Design review of a minibinder against a bacterial polymerase nucleotidyl transferase domain-containing protein

Target sequence: MTKEDIKEILSANREVLRKYKVKSIALFGSYVRNEQREDSDIDLLVEFGEDVTLFDFVDLQDSLSEILGKKVCIVSRRGLSKYIGPYILKEAEAIGEGL

Starting binder, 82 residues: GLEEYIKLVDEADKNVMEGRGEAARKIAEKIMDLLDKSDDREIIEVGFERLLNTGVVMKPKGQMPEALDEILERYKKVRARQ

Predicted starting complex, target first:
């Protein structure tokens, strides 16, 4: 599975992203760098359009894992700190617009 | 309080970026203990959300690969209290 495959699959499943009030979603980590192994998690940076609970966060993560057939780990844009934010943002690639 | 939370989160994240995973884990546990005592729903939600971000960054570095599961289990316990 490549980053292009992930982008295509997520673009085909926008209804799930809308259900969880996702304002934007981006790929980072090994998949965006094309360094993934077969057992690599898919790392996604998510911005929510309104406040959600961490239960909603986990439900989205599980739903995307099912859709992609691989473990998904989500990081929230709101939760980025000055120490880890630059690490993620420097490599993040947006997946679609206005999802 | 809020100032103590901010200081601890910054310290945990700094340790992650400097490769000190065990130290970062101990700080994360202290943060979770503080969140366990909070009655403020917004502080609880934001606090655990930031901890999950730290946990995701730690995982690729091989620093405490089970940290995410622990953070989620603590969140479930805190929410069940309410």
């Amino acid at each position: 599975m490549t980053k292009e495959d992930i982008k295509e699959i997520l673009s085909a499943n926008r209804e799930v992203l809308r259900k969880y009030k996702v304002k934007s979603i981006a790929l980072f980590g090994s998949y965006v760098r094309n360094e993934q192994r077969e057992d690599s998690d898919i790392d996604l940076l998510v911005e929510f359009g309104e406040d959600v609970t961490l239960f909603d966060f986990v439900d989205l993560q599980d739903s995307l894992s099912e859709i992609l057939g691989k473990k998904v780990c989500i990081v929230s844009r709101r939760g980025l700190s000055k120490y880890i934010g630059p690490y993620i943002l420097k490599e993040a690639e947006a997946i679609g617009e206005g999802l | 309080g809020l100032e103590e939370y901010i200081k601890l989160v910054d310290e945990a994240d700094k340790n992650v970026m400097e490769g000190r995973g065990e130290a970062a884990r101990k700080i994360a546990e202290k943060i979770m203990d503080l969140l366990d005592k909070s009655d403020d729903r917004e502080i609880i939600e934001v606090g655990f959300e930031r901890l999950l971000n730290t946990g995701v960054v730690m995982k690729p570095k091989g620093q405490m690969p089970e940290a995410l599961d622990e953070i989620l289990e603590r969140y479930k316990k805190v929410r069940a209290r309410q």

The site on the target had a hydrophobic helical patch (L54, F55, F57, V58), a strand running from C73 to S76, and a stretch of loop and helix carrying R78, G79, S81, Y83, I84 and Y87. The binder laid helix 3 across the strand, with helix 1 against the Y83 region and helix 4 against the hydrophobic patch. Every complex described here was modeled, and every binding outcome is a prediction from those models rather than a measurement.

All substitutions were in the binder. Each mutant was made from, and compared with, the best design up to that point, called the template.

1. K59P was predicted to be damaging. In helix 3, K59 had formed a salt bridge with target D41 and rested against target C73, whereas proline kept no lasting contact. Proline also lacks the amide hydrogen used in helical hydrogen bonding, and here it sat beside the binder's existing P60, so backbone strain may have mattered more than the lost contacts.

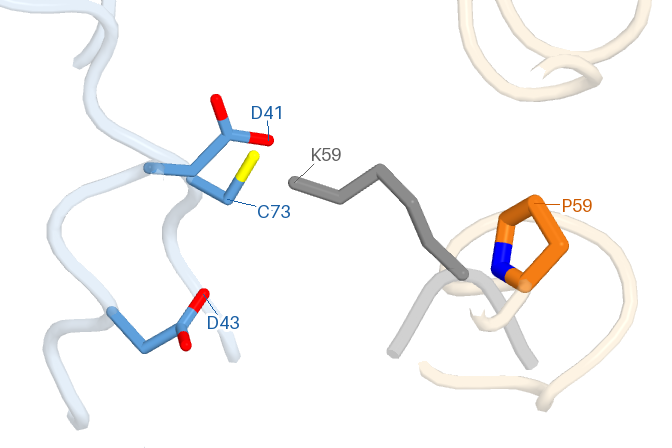
K59P beside target D41, D43 and C73, with the old side chain in gray, the new one in orange and target residues in blue. Only one of the repeated predictions is pictured each time, with dashes for its possible hydrogen bonds; the text counts only contacts that most of the models share.

2. E49K gave a far poorer predicted binder. E49, in helix 3, had lain against target S76, hydrogen bonded to it and formed a salt bridge with target R78. The mutant could not be placed reliably on the target, so its contacts were unknown. Putting a positive charge opposite the arginine probably turned an attraction into a repulsion.

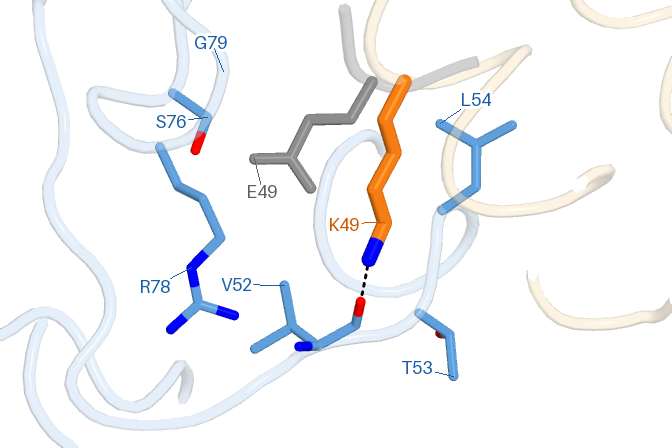
E49K with nearby target residues including L54, S76 and R78.

3. L68N was predicted to be tolerated, with little change either way. L68, in helix 4, had only grazed target C73, and asparagine sat more firmly against it. Binder V56 exchanged target C73 for F28, binder D69 gained a salt bridge with target K71, and binder N53 lost its packing against target G79. The position seemed too peripheral to need a hydrophobic side chain. The starting design remained the template.

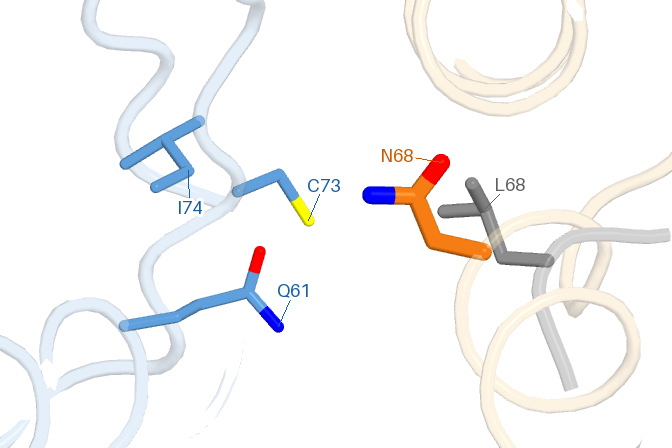
L68N near target Q61, C73 and I74.

4. Y75W made a neither better nor poorer predicted binder. The tyrosine in helix 4 had covered target L54 and F55 and hydrogen bonded to the L54 backbone. Tryptophan kept the packing without the bond. Binder E49 moved against target R78, while binder E45, N53 and L72 lost packing with target T53, G79 and V58, respectively. Aromatic cover of the patch appeared to matter more than the hydroxyl. The substitution was not kept.

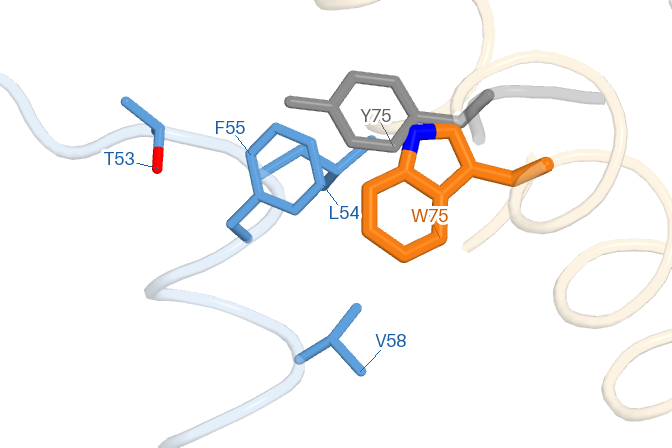
Y75W beside target T53, L54, F55 and V58.

5. With D13Y, the design became a poorer predicted binder. D13, in helix 1, had hydrogen bonded to target S81 while lying against target Y83 and I84. Tyrosine still touched the latter pair but lost the bond, and binder M17, one helical turn away, lost its own contact with both. The ring probably crowded the methionine, besides giving up a well-placed polar interaction.

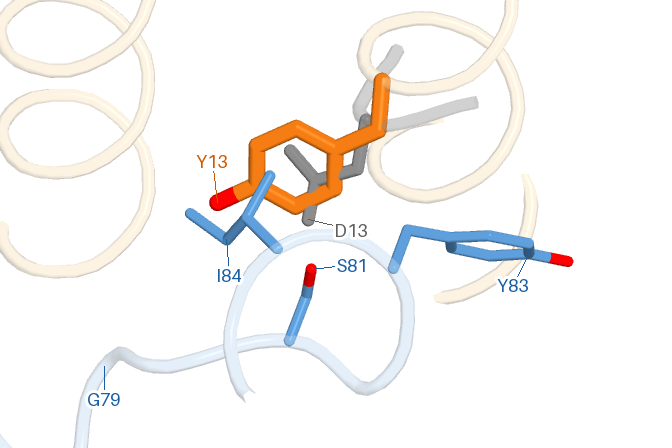
D13Y next to target G79, S81, Y83 and I84.

6. E49Q was predicted to be damaging, and the model gave no dependable binding arrangement. Glutamine has nearly the shape of glutamate and could in principle still hydrogen bond to target S76, but it cannot form the salt bridge with target R78. Together with the heavier penalty for lysine, this suggested that the negative charge itself was needed.

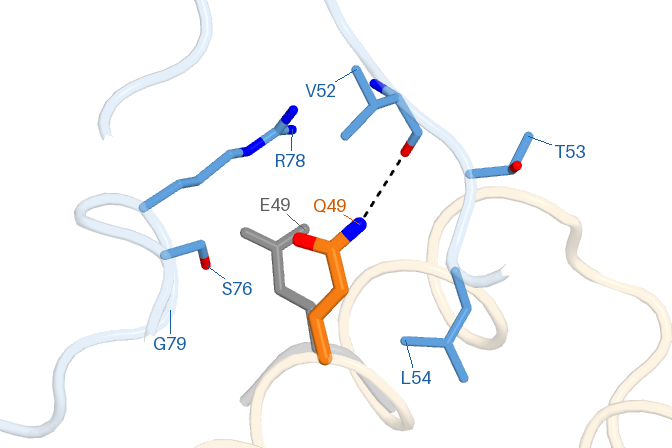
E49Q with surrounding target residues including S76, R78 and G79.

7. Combining M17A, R50N and Y75E produced a far poorer predicted binder. In the template, M17 in helix 1 had nestled among target Y83, I84 and Y87, R50 in helix 3 had lain along target G79 and S81, and Y75 in helix 4 had covered target L54 and F55. The mutant had no trustworthy placement. Shortening two side chains and setting a charge against the hydrophobic patch plausibly weakened all three helices' contacts, but the loss could not be assigned to any one substitution.

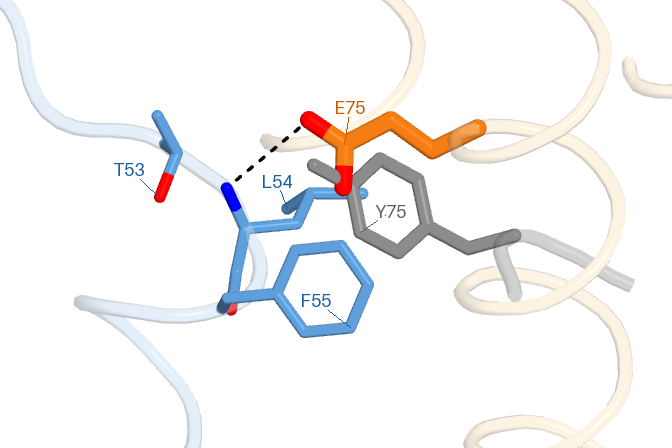
Y75E, one substitution in this mutant, beside target T53, L54 and F55.

8. D13N, E45Q and K59Y together were predicted to be damaging. Each removed a charge from the interface. Binder D13 had hydrogen bonded to target S81, and K59 had paired with target D41. E45, in helix 3, had touched target T53 and hydrogen bonded to the backbone of target L54. The two amides may have been weaker hydrogen bond acceptors than the acids they replaced, but the modeled complex was too uncertain to show this or to separate the three effects.

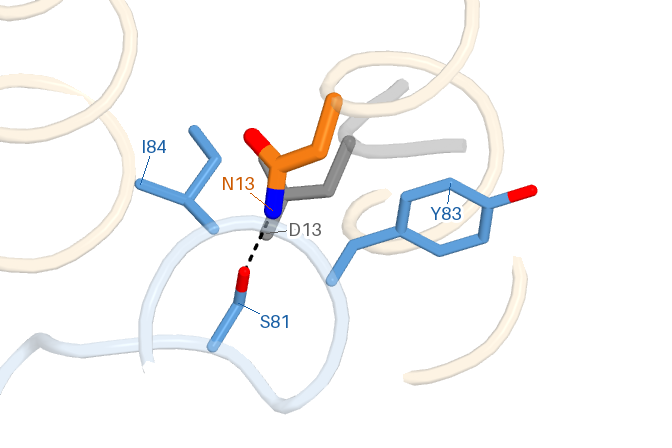
D13N, one substitution in this mutant, near target S81, Y83 and I84.

9. The V56W mutant was a poorer predicted binder. V56, in helix 3, had fitted against C73 and V75 of the target strand. Tryptophan kept those contacts, reached target F28 and D43, and hydrogen bonded to D43. The wider reach did not explain the result; one possibility was that so large a ring kept the helix from seating comfortably on the strand.

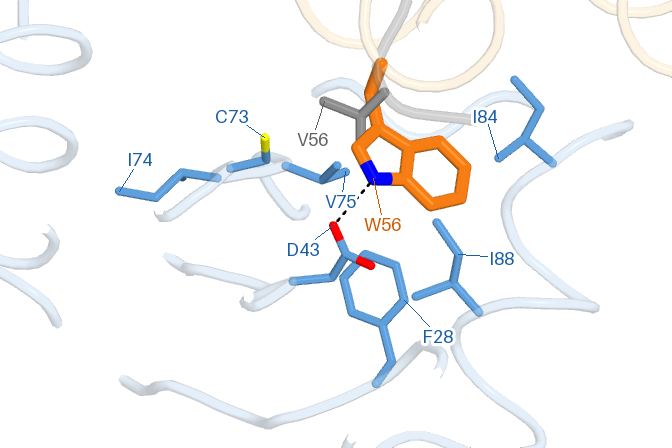
V56W among target residues including F28, D43, C73 and V75.

10. L52F was predicted to be advantageous. Leucine and phenylalanine at this helix 3 position both lay against target L54 and F57. The broader ring probably filled the hydrophobic space more completely, with F57 as an aromatic partner. Binder E45 lost its hydrogen bond to the backbone of target L54, which did not cancel the gain. This mutant became the template.

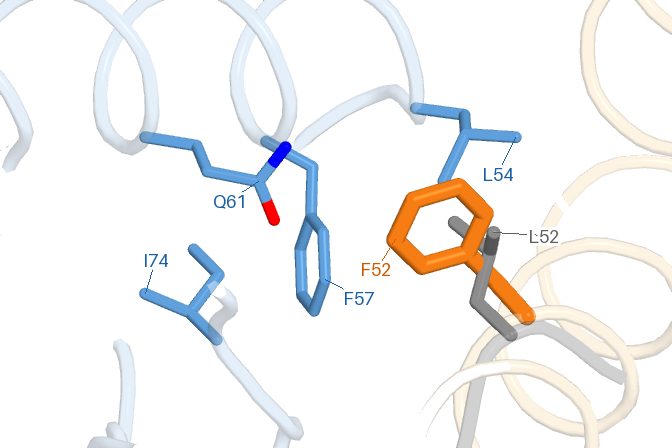
L52F beside target L54, F57, Q61 and I74.

11. E45S yielded a poorer predicted binder than the new template. The glutamate's remaining contact, with target T53, gave way to a hydrogen bond from serine to target R78, and binder E49 gained packing against that arginine. These changes did not clearly account for the decline. Removing a negative charge near R78, or serine's weaker preference for helices, may have contributed.

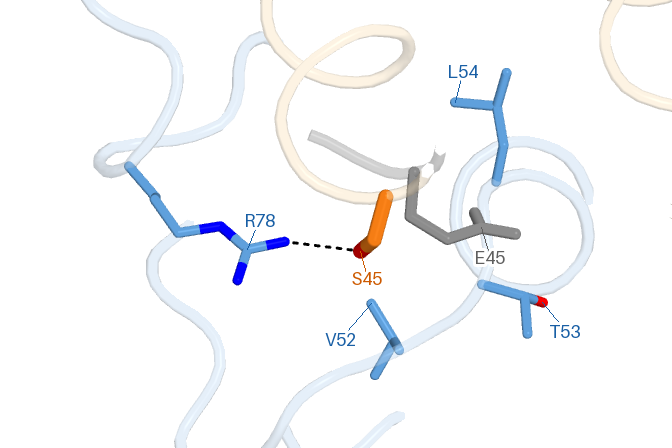
E45S near target V52, T53, L54 and R78.

12. V56L was predicted to be damaging. Leucine touched target C73 and V75 just as valine had, and binder N53 gained a hydrogen bond to target S76, so no lost contact explained the outcome. With tryptophan also disfavored, the likeliest reading was that the space over the strand suited a short side chain.

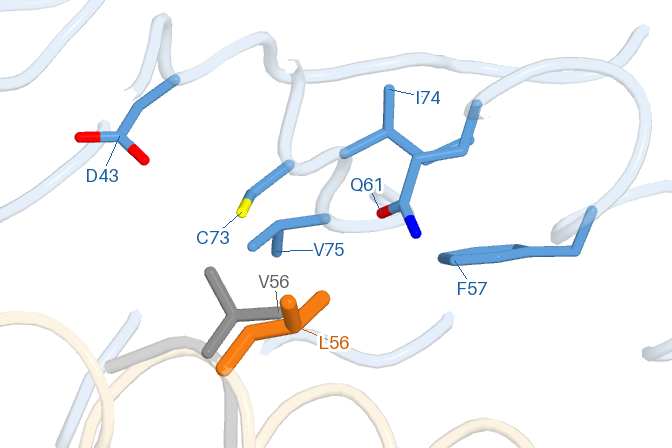
V56L with target residues including C73, I74 and V75.

13. I43A left the design an about equally good predicted binder. Neither isoleucine nor alanine at this helix 3 position made a persistent contact with the target, which was consistent with the lack of effect. The template was unchanged.

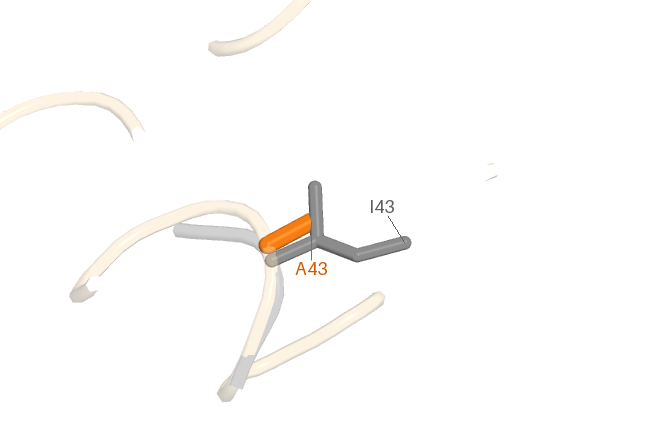
I43A, with no target residue close enough to be drawn.

14. K59S was predicted to be tolerated, making no real difference. In this template, K59 had formed salt bridges with target D41 and D43 and touched target C73. Serine gave up all of these, while binder N53 gained a hydrogen bond to target S76. The salt bridges thus appeared dispensable, perhaps because water competed for them. Although the template differed, this supported backbone strain as the cause of the earlier proline penalty. Lysine was retained.

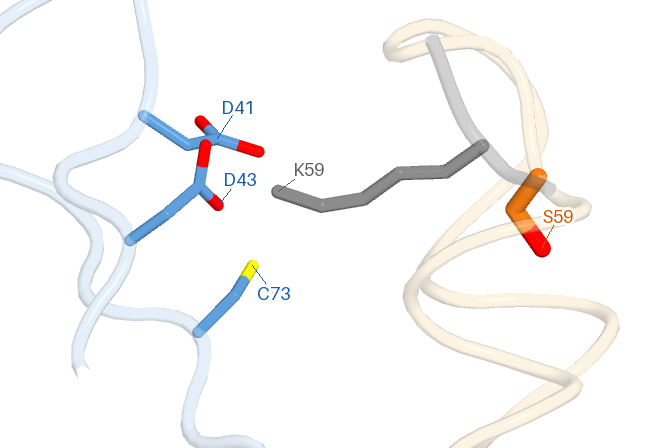
K59S beside target D41, D43 and C73.

15. G47T gave a far better predicted binder. Neither residue held a steady contact with the target, so the interface contacts did not explain the gain. Glycine is flexible and tends to destabilize helices, and threonine may have steadied helix 3 or improved the binder's internal packing, holding binder E49, F52 and N53 in place. G47T joined L52F in the template.

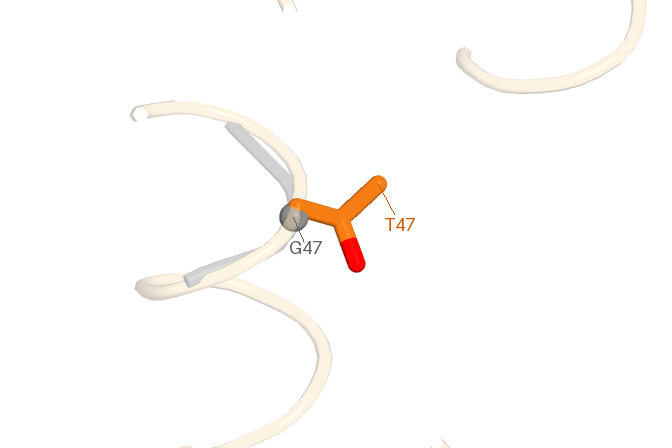
G47T, which had no target residue near enough to show.

16. V56T, P60V and K61L, all in helix 3, were together predicted to be advantageous. Threonine, similar in size to valine, lost target C73 but kept V75 and added a hydrogen bond to the backbone of target I74. Where P60 had made no lasting contact, valine brushed target D43 and Y87, and it may also have made the helix more regular. K61 had only skimmed target Y87, whereas leucine settled against the ring. Binder F52 gained target I74, while binder E45 lost target T53 and binder Y75 lost its hydrogen bond to the target L54 backbone. No substitution was tested alone, so the credit belonged to the set, and all three were carried forward.

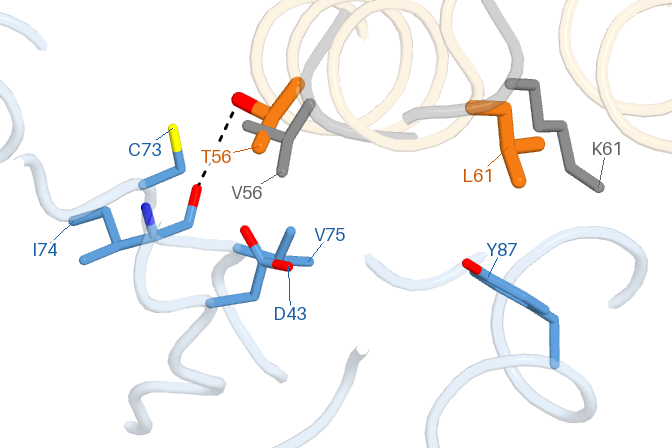
V56T and K61L with target D43, C73, I74, V75 and Y87.

The best design carried G47T, L52F, V56T, P60V and K61L. It was a far better predicted binder than the starting design, and its interface was modeled with confidence.

Final binder: GLEEYIKLVDEADKNVMEGRGEAARKIAEKIMDLLDKSDDREIIEVTFERLFNTGTVMKVLGQMPEALDEILERYKKVRARQ

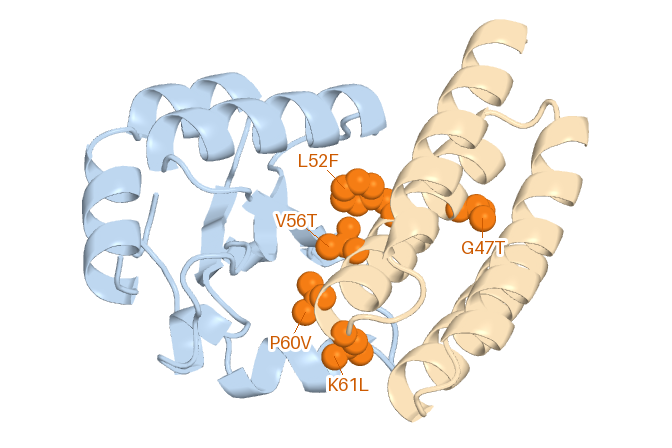
The final complex, with the target in pale blue, the binder in pale orange and side chains that differ from the start as orange spheres.

The predictions favored a binder anchored by helix 3, with a negative charge at position 49 facing target S76 and R78 and an aromatic ring at 52 against target L54, F57 and I74. Binder N53, never varied, hydrogen bonded to the backbone of target S76 and G79. Position 56 suited a short, branched side chain over the strand. Away from the target, threonine was strongly preferred to glycine at 47, and the best design also had valine at 60 and leucine at 61, the latter against target Y87.

On the flanks, the models favored aspartate over tyrosine at binder position 13, bonded to target S81 and leaving room for binder M17 against target Y83, I84 and Y87. Either tyrosine or tryptophan served at binder position 75 over target L54 and F55. Binder positions 43, 59 and 68 each accepted a smaller or more polar residue, and K59 ended close to the like charge of target K71. The changes to avoid, by these predictions, were neutralizing or reversing the charge at 49, adding bulk at 13 or 56, putting serine at 45 or proline at 59, and stripping several interface contacts at once.